# Nanobody replacements against spermidine N1-acetyltransferase

The nanobody covered a largely helical surface near the N-terminus of spermidine N1-acetyltransferase from Gammaproteobacteria, where charged side chains lay among small and nonpolar ones, along with neighbouring loops. All structures and binding outcomes here were computational predictions, and none was measured.

Target sequence: MSYSEIESLIKAEQMRQKKSFIDTDDIDKYIFKIKSNAEFITHYTSGQCAGFIAFYCNEPTKKIAFITLVLLAPEFRGKGLASNLINYVIEHCKKNKFEKCSLEVRKDNLSAIKLYEKHGFKIKQDCDAKLLMSISF

Starting nanobody: EVQLVESGGGLVQPGGSLRLSCAASGRTFSIIVMGWFRQAPGQEREFVALIIMAAGITDYSDSAKGRFTISRDNAKNTVYLQMNSLKPEDTGVYFCAALLGGLDSKQYWGQGTQVTVSS

In silico complex, binder last:
């Protein structure tokens, strides 16, 4: 049930942005992968999914956690919810004794880059169209 | 398989209104997102609006915000685009689109309906 709401939000954003959102020929494989392997923190408002963060924090050596997706329902954007979700993941990683949390972000997504920098993420690698950003604990 | 049929296009004066309809048939129980795109001559198809069918969550392009409203009737598997304060730059062919849940990642398209905003 909760995954159907996540699927709907992902597919709506893919319709809006196409490959600028998730660069894949098979969005269903991506959704299946994150549903099978990622952890989710979902925020509900009045019974409606307002947004979620999907991340990997299960690597046995506890070296690097990875945020794979932060997505808000359109009406909840620009209200600080993304910051709250990022903070929850950071605290989750600290509680689980992980050394780092990393993510990839498109270079042209300046607002997301600024948001991650505000939370202590730093640019670690320039990968053509994307940046690898990390925070160390 | 899903088929999408648009209707409601036409010729309208600047400042006028039109209401487009898109009726879905086939495996409609699988549809999770429907939306509208438009294409002006010589230009690429551009996003206008979408709606998540179960939740009623909507999203709009910058050019559509405040003037257009997307809505749905789940019993009829139909979405509507109410277009107000129409401008000549809104002229184009309007296409309905749908995305299904589950293992079908194909985006389905209607044949389009012409909207012309002209004096």
């Amino acid at each position: 049930m909760s995954y159907s709401e996540i699927e709907s939000l992902i597919k709506a954003e893919q319709m809006r942005q196409k490959k600028s959102f998730i660069d894949t020929d098979d969005i269903d494989k991506y959704i299946f992968k994150i549903k099978s392997n990622a952890e989710f923190i979902t925020h509900y408002t009045s019974g409606q999914c307002a947004g979620f963060i999907a991340f990997y924090c299960n690597e046995p050596t506890k070296k690097i956690a990875f945020i794979t997706l932060v997505l808000l329902a359109p009406e909840f954007r620009g209200k600080g919810l993304a910051s709250n979700l990022i903070n929850y993941v950071i605290e989750h990683c600290k509680k689980n004794k992980f050394e780092k949390c990393s993510l990839e972000v498109r270079k042209d997504n300046l607002s997301a880059i600024k948001l991650y920098e505000k939370h202590g993420f730093k640019i670690k690698q320039d990968c053509d169209a994307k940046l690898l950003m990390s925070i160390s604990f | 398989e899903v088929q999408l049929v648009e209707s409601g296009g036409g010729l309208v004066q600047p400042g006028g209104s039109l209401r487009l309809s898109c009726a879905a048939s086939g495996r409609t129980f699988s549809i999770i997102v429907m939306g509208w795109f438009r294409q002006a001559p010589g230009q690429e198809r551009e996003f206008v609006a979408l709606i998540i069918m179960a939740a009623g969550i909507t999203d709009y392009s910058d050019s559509a915000k405040g003037r257009f409203t997307i809505s749905r009737d789940n019993a009829k598997n139909t979405v509507y685009l109410q277009m107000n304060s129409l401008k000549p730059e809104d002229t184009g062919v309007y296409f309905c689109a749908a995305l299904l849940g589950g293992l079908d990642s194909k985006q389905y398209w209607g044949q389009g309906t012409q909207v012309t905003v002209s004096s």

Numbering ran sequentially along each chain, without an antibody numbering scheme. Each round altered the parent, meaning the best design up to that point, and was compared with it.

## p.Thr58Tyr

Binder Thr58, in CDR2, only grazed target Pro74. According to the structural model, tyrosine here greatly decreased binding, and the parent was kept. No reliable pose emerged, and so marginal an original contact did not explain the loss.

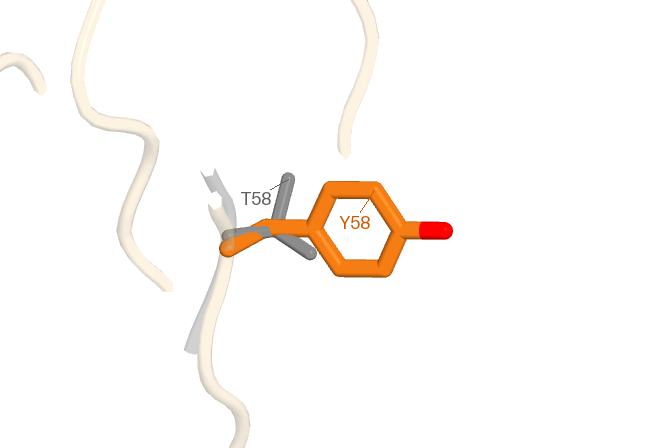
The p.Thr58Tyr site, with no target residue near enough to draw; close-ups show old side chains in gray, new ones in orange and target residues in blue. Throughout, dashed lines are the polar contacts of just the one model drawn; only those that persist from model to model count as bonds in the text.

## p.Asp59Arg

Binder Asp59, in CDR2, formed a salt bridge with target Arg16, rested against Arg16 and Pro74, and lay near the like-charged Glu13. In silico, arginine sharply lowered affinity and was discarded. The variant could not be placed with confidence. A long, positive side chain presumably could not reproduce aspartate's pairing with Arg16.

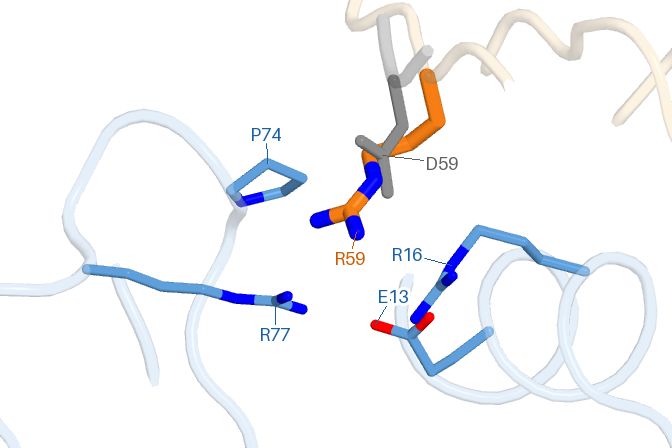
The p.Asp59Arg site with target Glu13, Arg16, Pro74 and Arg77.

## p.Leu100His

Binder Leu100, in CDR3, hydrogen-bonded through its backbone to target Lys11. The histidine variant fell far short of the parent in predicted binding and was dropped. Its pose was uncertain. Histidine has the same backbone groups, so leucine may have mattered for supporting the loop's shape.

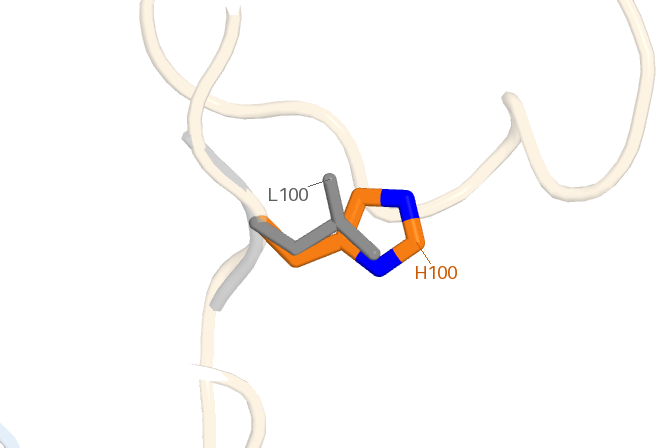
The p.Leu100His site, with no target residue within drawing range.

## p.Asp104Ser

Binder Asp104, also in CDR3, made a backbone hydrogen bond to target Asp28. From what the model said, serine likely diminished binding, so aspartate stayed. No dependable pose was found. The aspartate side chain may have helped position the backbone for that bond.

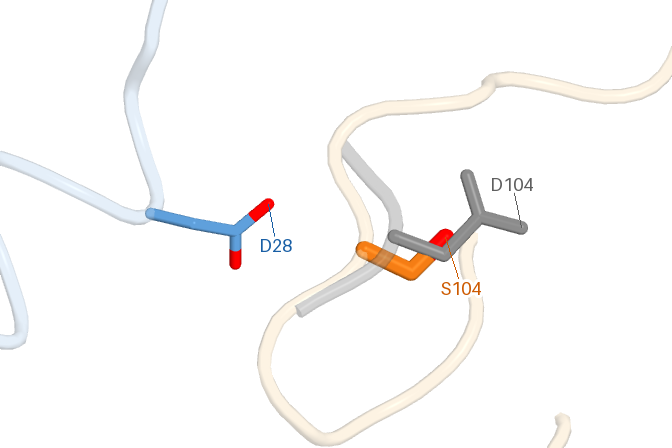
The p.Asp104Ser site with target Asp28.

## p.Val33Asp

Binder Val33, in CDR1, nestled against Lys11, Ala12 and Met15 of the target helix. Binding was evaluated for aspartate, which was predicted to hurt it badly and was rejected. The model settled on no clear pose. A snug, largely nonpolar site probably left a carboxylate poorly fitted and short of water, despite the nearby lysine.

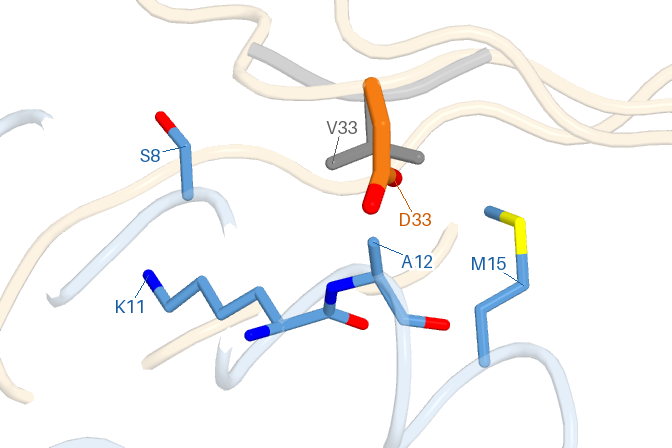
The p.Val33Asp variant laid onto the parent's pose, with target Ser8, Lys11, Ala12 and Met15.

## p.Asp59Glu

This round lengthened binder Asp59, the salt-bridge partner of target Arg16, by one methylene. According to the structural model, binding decreased steeply, and the parent stood. Again there was no trustworthy pose. Since glutamate kept the charge, the position seemed to require aspartate's short reach as well, perhaps to meet Arg16 without approaching target Glu13 more closely.

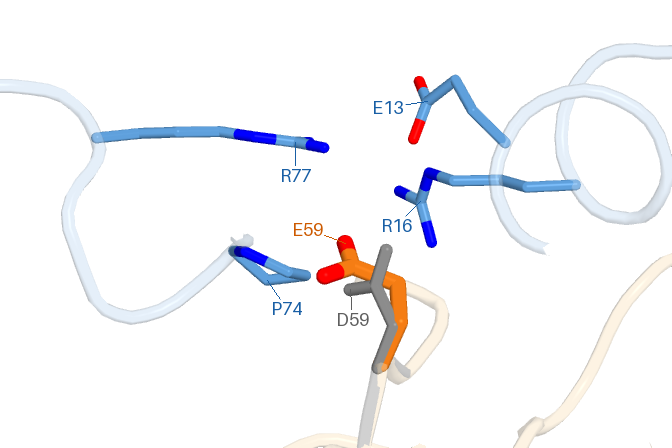
The p.Asp59Glu variant overlaid on the parent's pose, with target Glu13, Arg16, Pro74 and Arg77.

## p.Asp104Trp

Tryptophan replaced binder Asp104, whose backbone bonded to target Asp28. In silico, affinity dropped heavily, and the replacement was set aside. The pose was unresolved. Both serine and tryptophan may have removed aspartate's support for the loop, with the bulky ring possibly adding crowding.

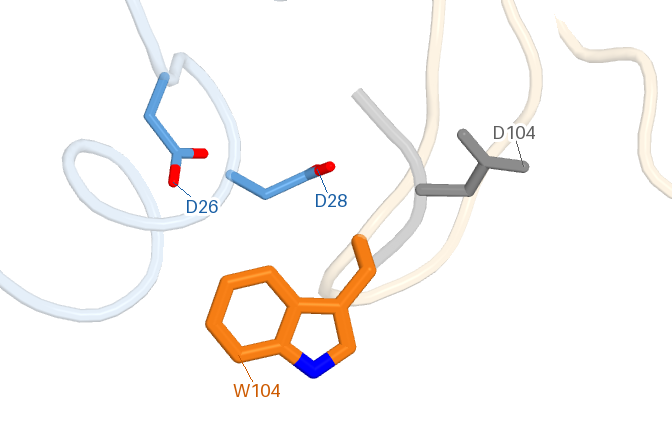
The p.Asp104Trp site with target Asp26 and Asp28.

## p.Ile32Leu

Binder Ile32, in CDR1, leaned on target Glu7 and Lys11. The leucine variant outperformed the parent in predicted binding and became the new parent. Leu32 kept only the Glu7 contact. Elsewhere, binder Ile57 reached target Ala73, while binder Gly102 lost its backbone hydrogen bond to Lys11. Moving the side chain's branch point may have let the nanobody settle differently, but the contacts offered no clear explanation.

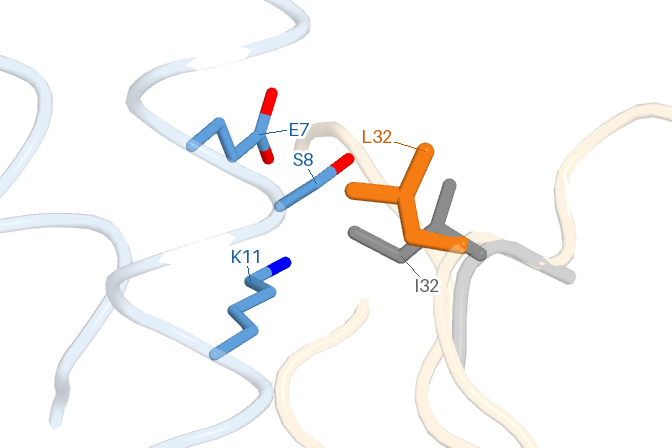
The p.Ile32Leu site with target Glu7, Ser8 and Lys11.

## p.Leu50Tyr/p.Gly101Asn

Binder Leu50, in CDR2, lay against target Ala12 and Met15, while Gly101, in CDR3, just brushed target Glu7 and Lys11. From what the model said, the pair likely enhanced binding, and both were carried forward.

Tyr50 contacted Ala12 and Arg16, and Asn101 made a backbone hydrogen bond to Lys11. Binder Ser105 gained packing against target Asp28, while binder Gln107 left target Met15. An aromatic ring could suit both alanine's small surface and arginine's long side chain, but neither replacement was tested alone.

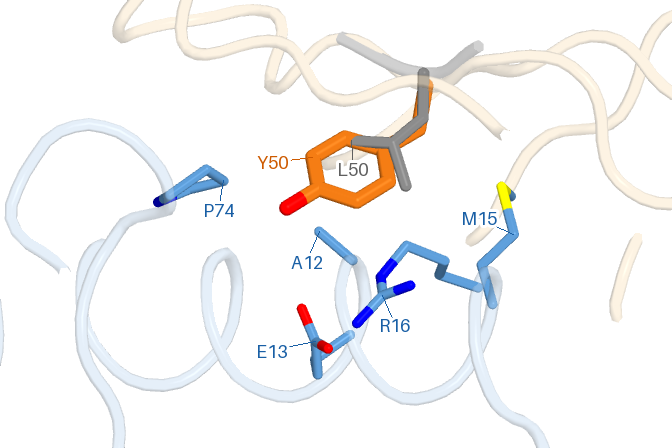
The p.Leu50Tyr site with target Ala12, Glu13, Met15, Arg16 and Pro74.

## p.Tyr50Phe/p.Ile57Glu

In the binder's CDR2, Tyr50 touched target Ala12 and Arg16, and Ile57 touched target Ala73 and Pro74. Binding was evaluated for the double replacement, which hurt it severely in the prediction and was abandoned. No convincing pose remained. Placing a charge against a nonpolar patch was a plausible cause, though its effect could not be separated from losing the tyrosine hydroxyl.

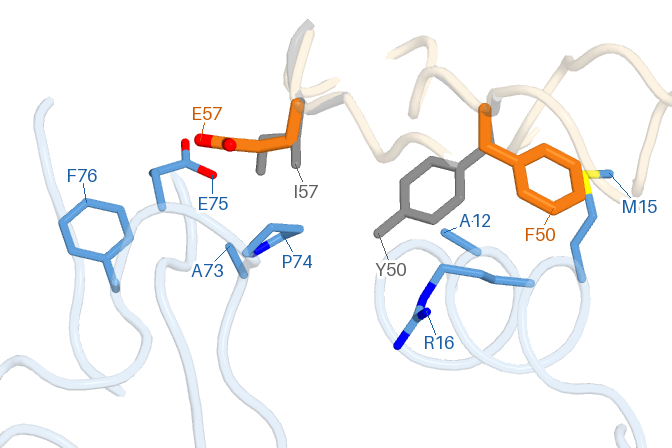
The p.Tyr50Phe/p.Ile57Glu variant laid onto the parent's pose, with target residues including Ala12, Arg16, Ala73 and Pro74.

## p.Leu99Met

Binder Leu99, in CDR3, sat against target Lys11 and Met15. According to the structural model, methionine increased binding, giving a new parent.

Met99 kept both contacts. Binder Asp104 made a backbone hydrogen bond to target Asp28 that the parent lacked, Ser105 gained a hydrogen bond to target Asp26, and Gln107 returned to Met15. Binder Asn101 lost its bond to Lys11. The flexible, unbranched side chain may have preserved nonpolar packing while letting CDR3 sit better against the two aspartates.

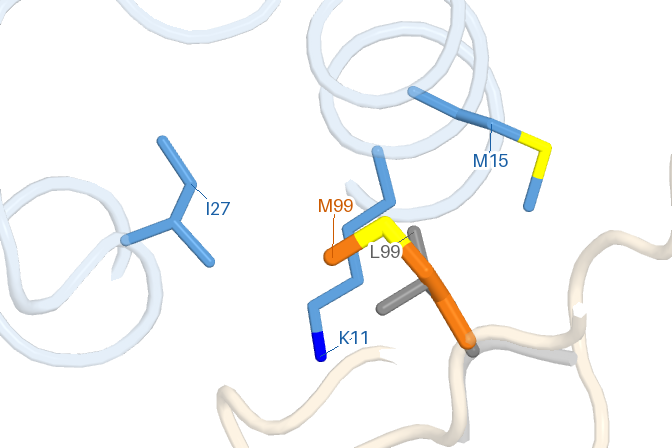
The p.Leu99Met site with target Lys11, Met15 and Ile27.

## p.Val33Ile

This round added one carbon to binder Val33, which fitted among target Lys11, Ala12 and Met15. In silico, isoleucine lowered affinity drastically, and valine was retained. The variant had no well-defined pose. Together with the aspartate result, this suggested a site selective for size and shape, where being nonpolar was not enough.

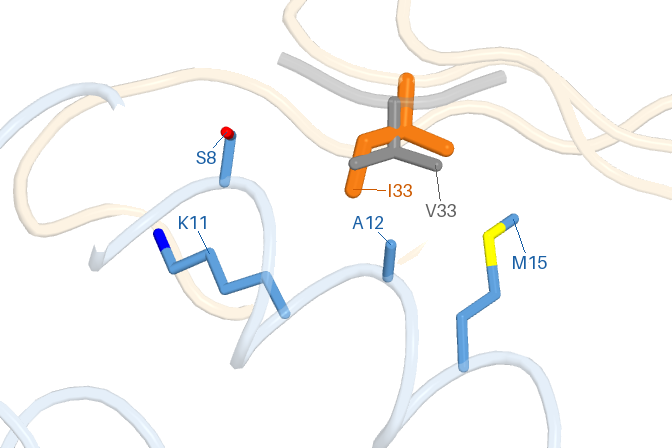
The p.Val33Ile site with target Ser8, Lys11, Ala12 and Met15.

## p.Phe29Ser/p.Leu103Gly

Binder Phe29, in CDR1, had no persistent target contact, and Leu103, in CDR3, only skimmed target Asp28. The double variant surpassed the parent in predicted binding and took its place.

Ser29 likewise made no lasting contact, and Gly103 still skimmed Asp28, while binder Asp59 regained packing against target Arg16. Shedding two bulky side chains may have eased the loops into place, but the contacts explained little, and neither replacement could be credited individually.

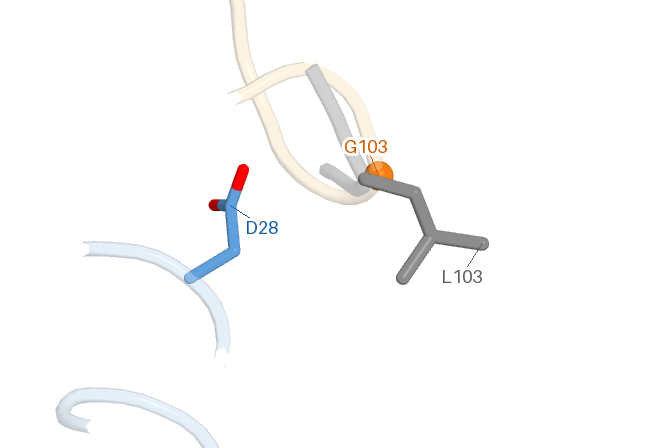
The p.Leu103Gly site with target Asp28.

## p.Asn101Asp/p.Gly102Asp

In the binder's CDR3, Asn101 lightly touched target Glu7 and Lys11, and Gly102 made a backbone hydrogen bond to Glu7. From what the model said, the two aspartates likely diminished binding, and they were not adopted.

Asp101 stayed marginal, Asp102 held no consistent contact, and binder Asp59 lost its packing against target Arg16. Repulsion from target Glu7 and Asp28, or loss of glycine's backbone freedom, could have been responsible. The two replacements were not tested separately.

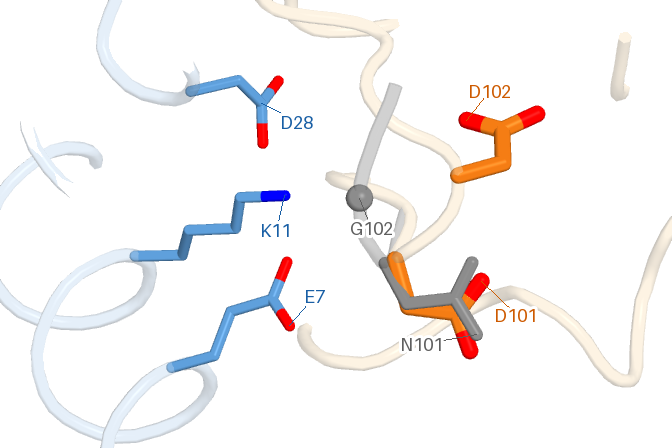
The p.Asn101Asp/p.Gly102Asp sites with target Glu7, Lys11 and Asp28.

## p.Ser105Leu

Binder Ser105, in CDR3, hydrogen-bonded to target Asp26 and Asp28, with the Asp28 bonds involving both residues' backbones too. Binding was evaluated for leucine, which was computed to hurt it greatly, so serine remained. Leu105 merely rested against Asp26. The loss probably reflected swapping a small hydroxyl donor, well suited to carboxylates, for a bulky hydrocarbon.

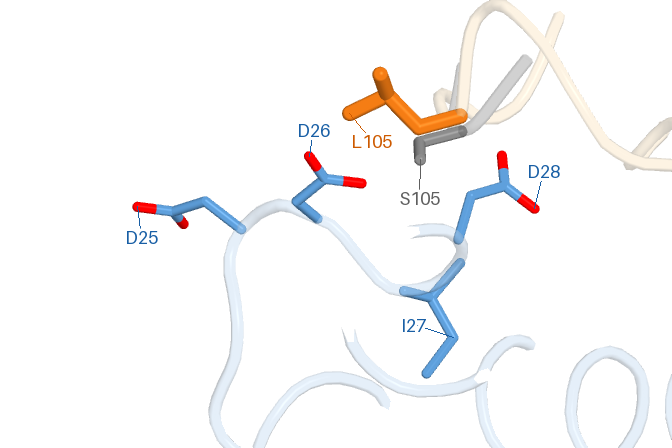
The p.Ser105Leu site with target Asp25, Asp26, Ile27 and Asp28.

## p.Ile57Leu

Binder Ile57 made contact with target Gln48, Ala73 and Pro74. According to the structural model, leucine decreased binding, and the parent was unchanged.

Leu57 kept Gln48 but traded Ala73 and Pro74 for Glu75. Binder Leu32 picked up target Ser8, while binder Asp59 lost its packing against target Arg16. Isoleucine's branching close to the backbone apparently matched the alanine–proline patch better.

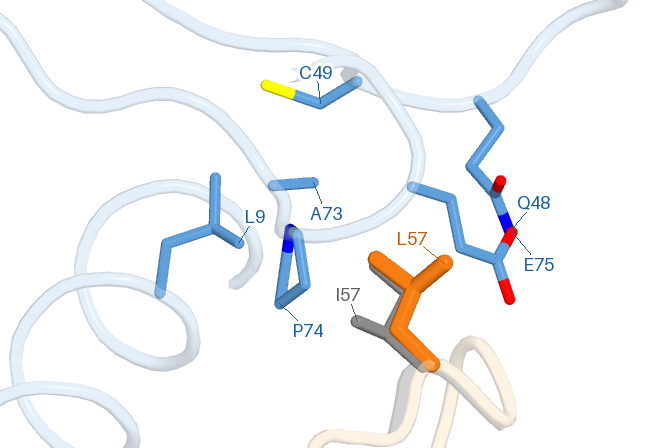
The p.Ile57Leu site with target residues including Gln48, Ala73, Pro74 and Glu75.

## The resulting design

The best design carried p.Phe29Ser/p.Ile32Leu/p.Leu50Tyr/p.Leu99Met/p.Gly101Asn/p.Leu103Gly. Its predicted binding was far better than that of the starting nanobody, and its interface was modelled with confidence.

Final nanobody: EVQLVESGGGLVQPGGSLRLSCAASGRTSSILVMGWFRQAPGQEREFVAYIIMAAGITDYSDSAKGRFTISRDNAKNTVYLQMNSLKPEDTGVYFCAAMLNGGDSKQYWGQGTQVTVSS

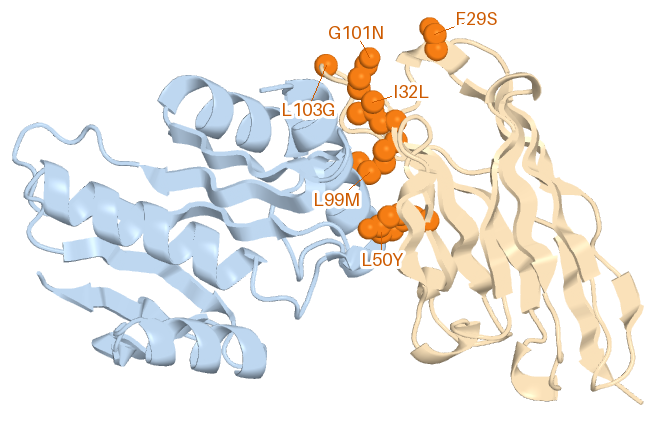
The whole final complex, with the target in pale blue, the binder in pale orange and side chains that differ from the start as orange spheres.

## What the target wanted from a binder

Along the target helix from Glu7 to Arg16, the predictions favored closely fitted, mostly nonpolar binder side chains: leucine at 32, valine at 33 and flexible methionine at 99. Tyrosine at 50 covered target Ala12 and Arg16, though it arrived together with Asn101. Binder Phe37, Phe47, Ile52 and Gln107 also lined this helix but were never varied.

On one flank, the predictions favored binder Ile57 against target Ala73 and Pro74, and a short acid, Asp59, which ended with salt bridges to target Arg16 and Arg77. On the other, they favored the small hydroxyl of binder Ser105 against target Asp26 and Asp28. Backbone hydrogen bonds from binder Leu100, Gly102 and Asp104 reached target Lys11, Glu7 and Asp28, respectively.

The predictions argued against charge or extra bulk at binder position 33, a longer or positive side chain at 59, paired acids at 101 and 102, and nonpolar bulk at 105. They also favored keeping Thr58, Leu100 and Asp104, although these touched the target only faintly or through the backbone. Even conservative replacements shifted predicted binding in either direction, so exact shape appeared to matter alongside chemical class.